Biochemist: How does a small helical binder grip a surface where greasy side chains lie among charged ones? It has to cover the first kind without stranding the second away from water.

Structural biologist: That is the problem on this DUF892 family protein from a Bacteroidales bacterium. Every structure and binding outcome here is computed, and none is measured.

Biochemist: The target sequence is MTTITTLADLFNSEFKNLYALEKECTEIFEAVQSVIEDADIKLIAVELTKDASTQLELLQEALRSKEINPGNTTDSVAQEMIENLKEISSQKIPQEVKDEGILGSFNRLNYYRMACYENAYELAKKLEYDDLINLLYYDLEA

The starting binder, with 74 residues, is LVENLLHQVYRNLTGRYLPPVGDTPEARELRRQADEVMRRFKAGEISAMEALKEMAPLSERAERLLARAEAARQ

Each trial builds on the best design so far. In the binder's third helix, A56 rests against target E47. What happens to predicted binding with A56K?

Structural biologist: It probably deteriorates, so alanine stays. The lysine forms a salt bridge with E47 and reaches target L43, but perhaps this spot is too tight for a long side chain.

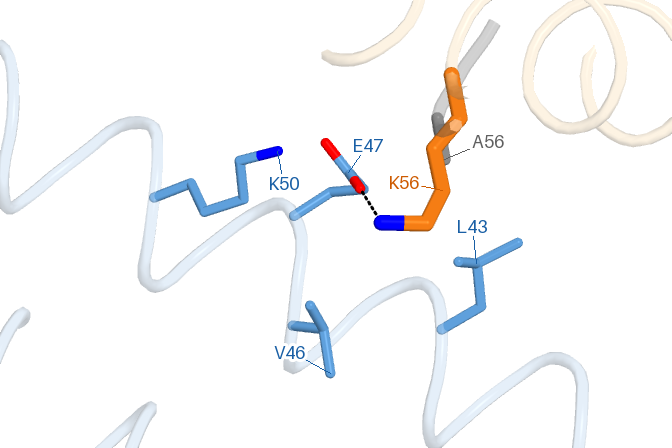
A56K beside target L43, E47 and K50, with the old side chain gray, the new one orange and target residues blue. The close-ups each come from a single predicted structure, whose polar contacts are dashed; the discussion ignores those that don't recur across predictions.

Biochemist: Binder E3, in the first helix, grazes target A142, and L52, in the third, grazes target I44 and E47. What is your verdict on E3A with L52N?

Structural biologist: Very unfavourable; predicted binding falls sharply, and no reliable pose emerges. A polar amide may suit the surroundings of I44 poorly, but either mutation could be responsible.

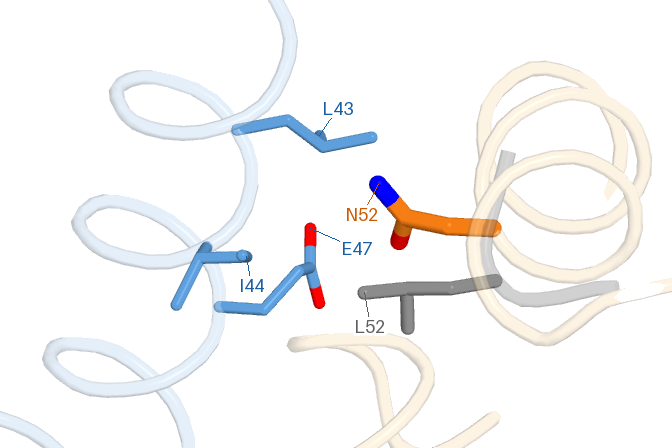
L52N laid onto the earlier pose, with target L43, I44 and E47.

Biochemist: Binder V2 sits against target I44 at the start of the first helix. What is the expected outcome of V2A?

Structural biologist: Probably diminished binding. Alanine makes no lasting contact. Binder L1 now touches I44, but apparently does not make up for the lost hydrophobic cover.

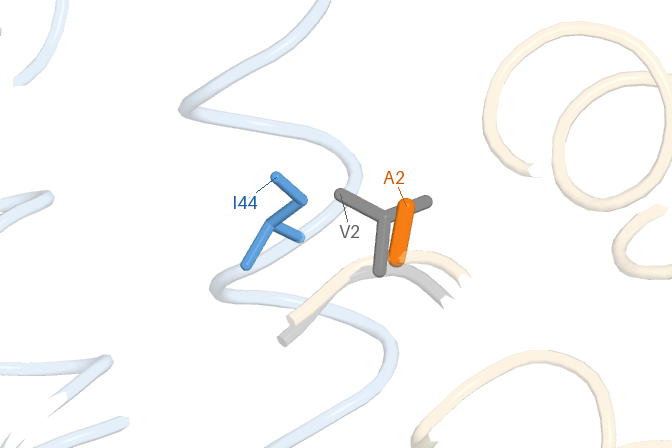
V2A with target I44.

Biochemist: Binder Y17 hydrogen-bonds to target T54. Is Y17D, together with L52I, predicted to retain less affinity than the best design so far?

Structural biologist: Yes, much less. Aspartate loses the contact, while isoleucine meets target L43 and E47. The pose shifts, parting binder A56 from target E47 and binder E63 from target K50. Y17 may be an anchor, though the branched isoleucine could also disturb the fit.

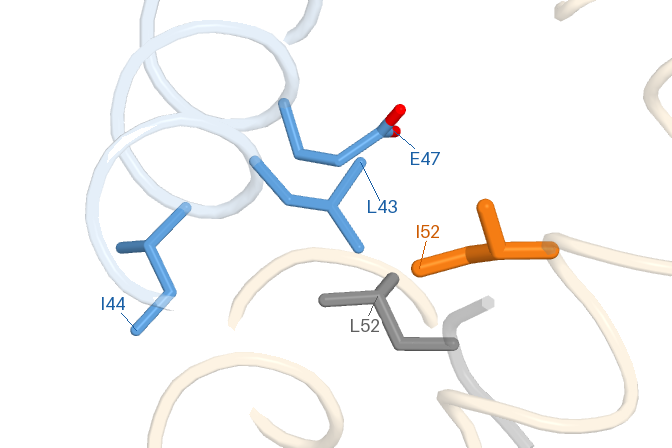
L52I with target L43, I44 and E47.

Biochemist: Binder N12, in the first helix, hydrogen-bonds to target D51 and touches T54. What does the model say happens with N12L?

Structural biologist: Binding probably deteriorates badly, and the binder has no dependable placement. Leucine is similar in size but cannot donate a hydrogen bond, so it would likely cover D51 without satisfying it.

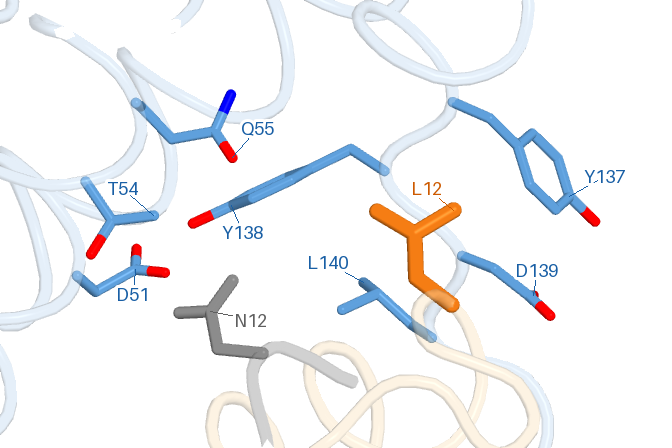
N12L laid onto the earlier pose, near target D51, T54 and Q55.

Biochemist: Back to binder A56, against target E47. What is your verdict on A56L?

Structural biologist: Unfavourable; predicted binding goes down. Leucine touches target L43 and E47, while binder K53 loses its contact with L43. Since charged and nonpolar replacements both fall short, I suspect size is the problem.

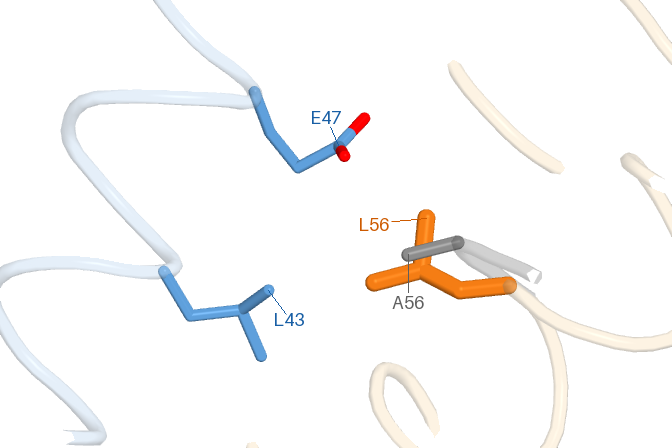
A56L with target L43 and E47.

Biochemist: Binder L5, in the first helix, lies against target I44, E47 and L48. What do you expect from L5K?

Structural biologist: Probably greatly diminished binding, with no trustworthy pose. Lysine could in principle pair with E47, but burying a charge against I44 and L48 likely costs far more.

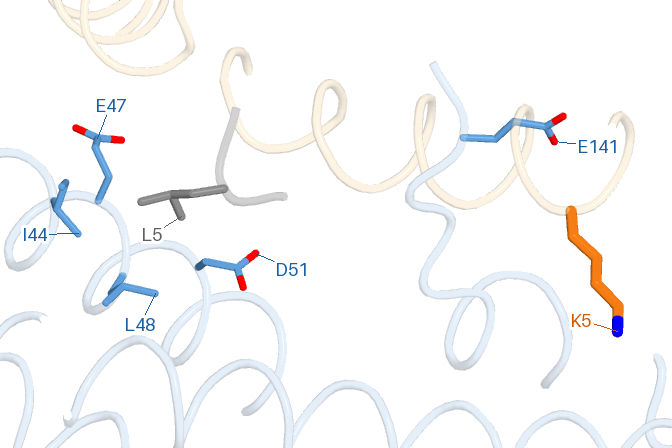
L5K laid onto the earlier pose, near target I44, E47 and L48.

Biochemist: Binder H7, on the same helix, touches A142 at the target's C-terminus. Is H7Y predicted to retain less affinity?

Structural biologist: No, it should hold more, and it becomes the best design so far. Tyrosine touches the same residue. Its larger ring may cover that end better, but the contacts alone do not explain the gain.

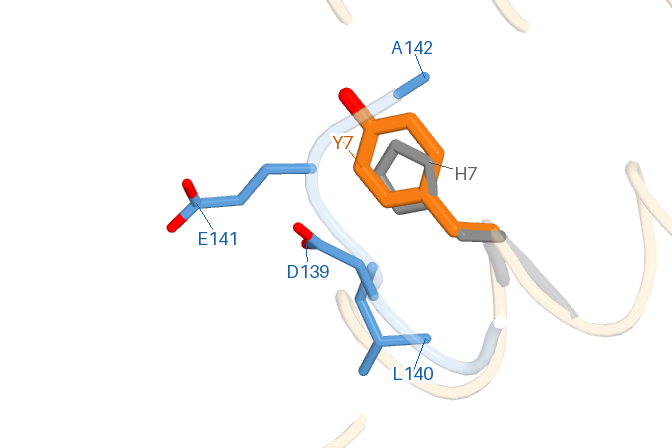
H7Y with target L140, E141 and A142.

Biochemist: Binder N4 now contacts target M114 and L140. In the third helix, K53 pairs with target D40 and touches L43, while E60 brushes target K50. What happens in the prediction with N4Q, K53W and E60D?

Structural biologist: Binding probably improves, and all three carry forward. Glutamine keeps both contacts and hydrogen-bonds to target N110. Tryptophan covers target A39 and L43 and hydrogen-bonds to D40, suiting that mixed patch. Aspartate forms a salt bridge with K50, despite lying near the like-charged E47. Binder L52 also settles against L43. No one mutation can take the credit.

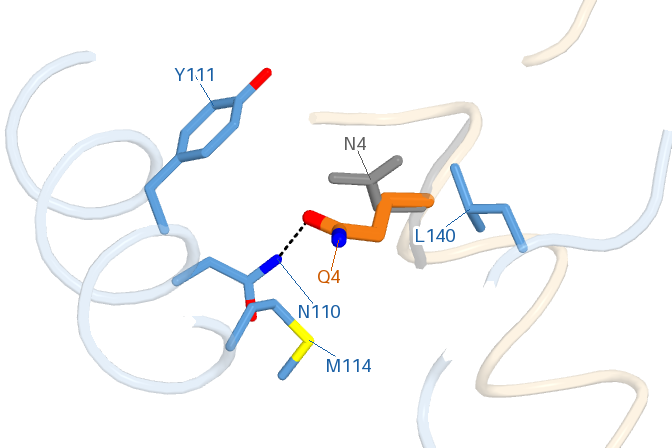
N4Q with target N110, M114 and L140.

Biochemist: Binder Q8, midway along the first helix, sits against target D51 and Y138. Your verdict on Q8Y?

Structural biologist: Unfavourable; modelled binding goes down, so glutamine stays. Tyrosine touches both residues, but binder N12 and Y17 lose their hydrogen bonds, and binder R16 leaves target L58. The ring probably pushes its neighbours off their partners.

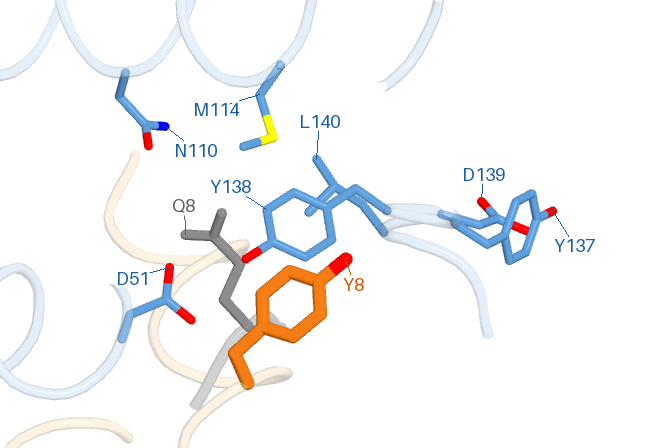
Q8Y with target D51, N110 and Y138.

Biochemist: Binder L1, in the N-terminal loop, contacts target F106, N107 and N110. What is expected from L1M with Q8M and L52K, which also change the side chains at target D51 and L43?

Structural biologist: Probably far weaker binding, with no settled pose. A charge beside L43 is a plausible cause, as is losing the amide near D51, but this trial cannot separate the three.

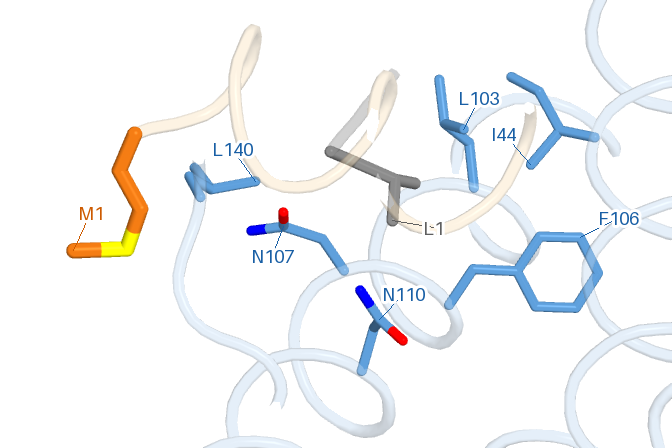
L1M laid onto the earlier pose, near target F106, N107 and N110.

Biochemist: In the third helix, binder M49 touches target D40, L43 and I44, and L52 touches L43. Is M49F with L52M predicted to retain less affinity?

Structural biologist: Yes, far less. Phenylalanine keeps D40 and I44 but loses L43, which the new methionine touches. Binder A56 comes away from target E47. Both replacements are hydrophobic, so shape probably matters here too.

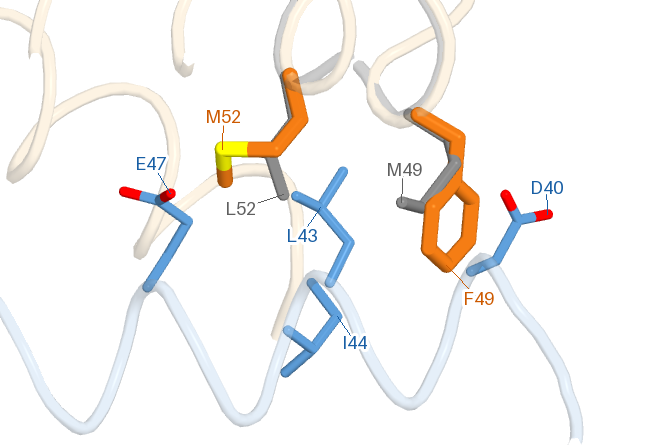
M49F and L52M with target D40, L43, I44 and E47.

Biochemist: Binder L1 still sits by target F106, while G15, in the first helix, has no stable contact. What happens to modelled binding with L1M and G15F?

Structural biologist: It probably improves, and both are kept. Methionine trades target N110 for L48, while phenylalanine has no lasting partner. Binder Q8 takes over the N110 hydrogen bond from Q4, R16 gains one to target Q55, and V2 leaves target I44. Methionine may fit better, or replacing glycine may steady the helix; neither is isolated.

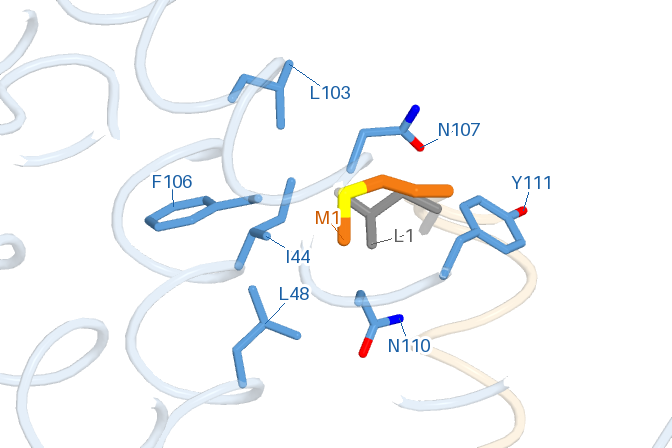
L1M with target L48, F106, N107 and N110.

Biochemist: Binder L52 still rests on target L43. What is your verdict on L52K alone?

Structural biologist: Very unfavourable; predicted binding drops steeply and the pose becomes uncertain. A charge probably cannot be accommodated between the binder and L43. That could also suffice to explain the earlier triple containing L52K.

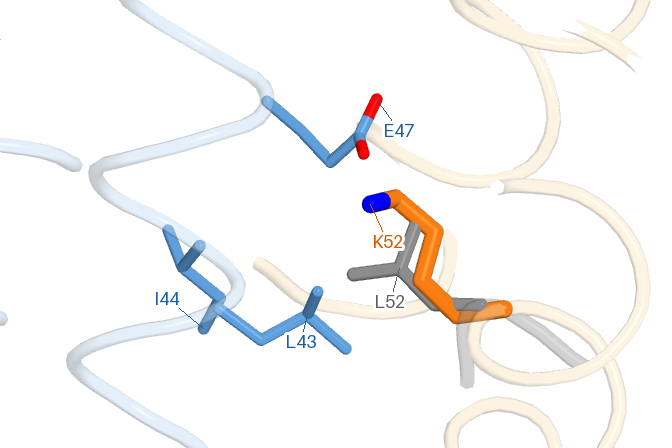
L52K with target L43, I44 and E47.

Biochemist: Binder Y7 now touches target L140, Q8 hydrogen-bonds to target D51 and N110, and M49 lies on target D40 and I44. What do you expect from Y7I, Q8M and M49E?

Structural biologist: Probably much diminished binding. Isoleucine keeps L140. Methionine lies against target D51, M114 and Y138 but makes neither hydrogen bond. Glutamate gives up I44 and brings a negative charge close to D40. The last two look costly, though the blame cannot be divided.

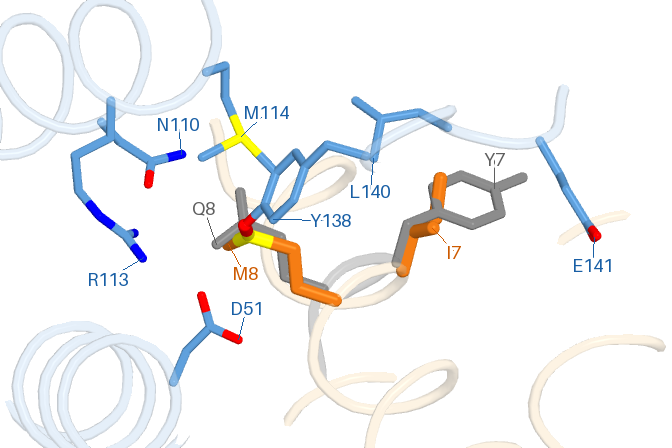
Q8M and Y7I with target D51, N110, Y138 and L140.

Biochemist: Binder S59, in the third helix, hydrogen-bonds to target K50. Is S59E predicted to retain less affinity?

Structural biologist: No, about the same, and serine stays. Glutamate loses that bond and approaches target E47, while binder D60 moves away from E47. One repulsion may simply replace another.

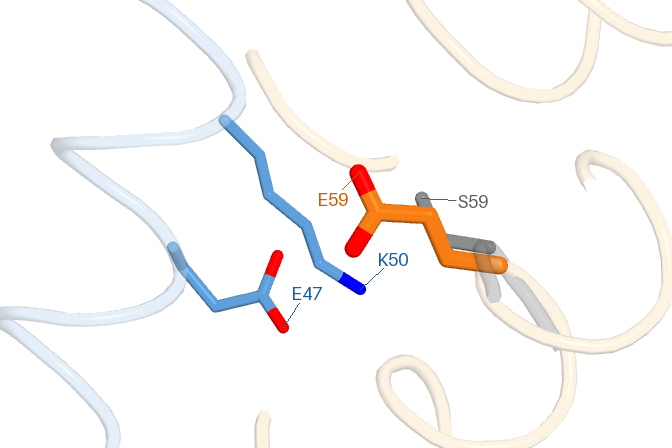
S59E with target E47 and K50.

Biochemist: Further along that helix, binder E63 forms a salt bridge with target K50. What happens in the model with E63Y?

Structural biologist: Binding probably stays level, so the mutation is not kept. Tyrosine only skims target E57, and both the bridge and binder S59's hydrogen bond disappear. These contacts may be worth little while binder D60 still pairs with K50.

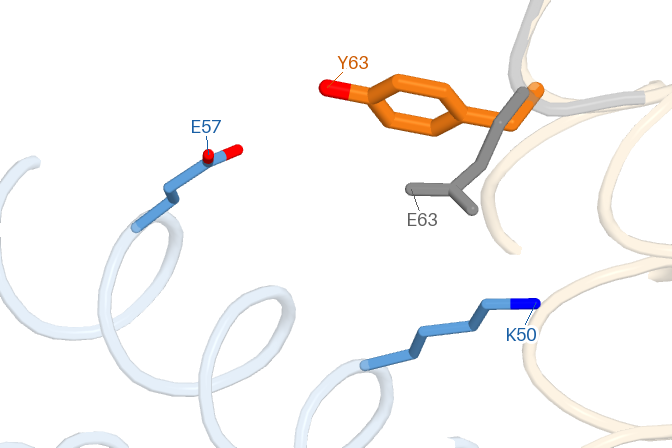
E63Y with target K50 and E57.

Biochemist: Which design is best overall?

Structural biologist: The one carrying L1M, N4Q, H7Y, G15F, K53W and E60D. It is predicted to bind far better than the start, with a confidently modelled interface. Its sequence is MVEQLLYQVYRNLTFRYLPPVGDTPEARELRRQADEVMRRFKAGEISAMEALWEMAPLSDRAERLLARAEAARQ

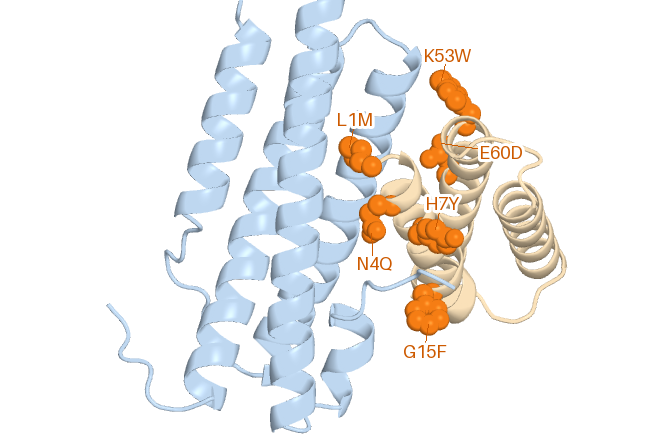
The final complex, with the target pale blue, the binder pale orange and side chains that differ from the start as orange spheres.

Biochemist: So what does this target want from a binder?

Structural biologist: The predictions favor nonpolar side chains over target L43, I44 and L48: binder L5, M49 and L52, supported by V2 and M1. They favor hydrogen-bonding amides at binder 8 and 12, facing target D51. Beside these, binder Y17 bonds to target T54, and R11 and R16 reach the backbone around target N134, though none of those three is tested alone. Tyrosine is favored at binder 7 and a small residue at 56. W53 suits the patch around target A39 and D40, with its credit shared, while binder 59 and 63 look tolerant.

The predictions argue against lysine at binder 5 or 52, bulk at 8 or 56, and leucine at 12. Less certainly, they discourage reshaping the pair at 49 and 52, or placing an acid beside target D40.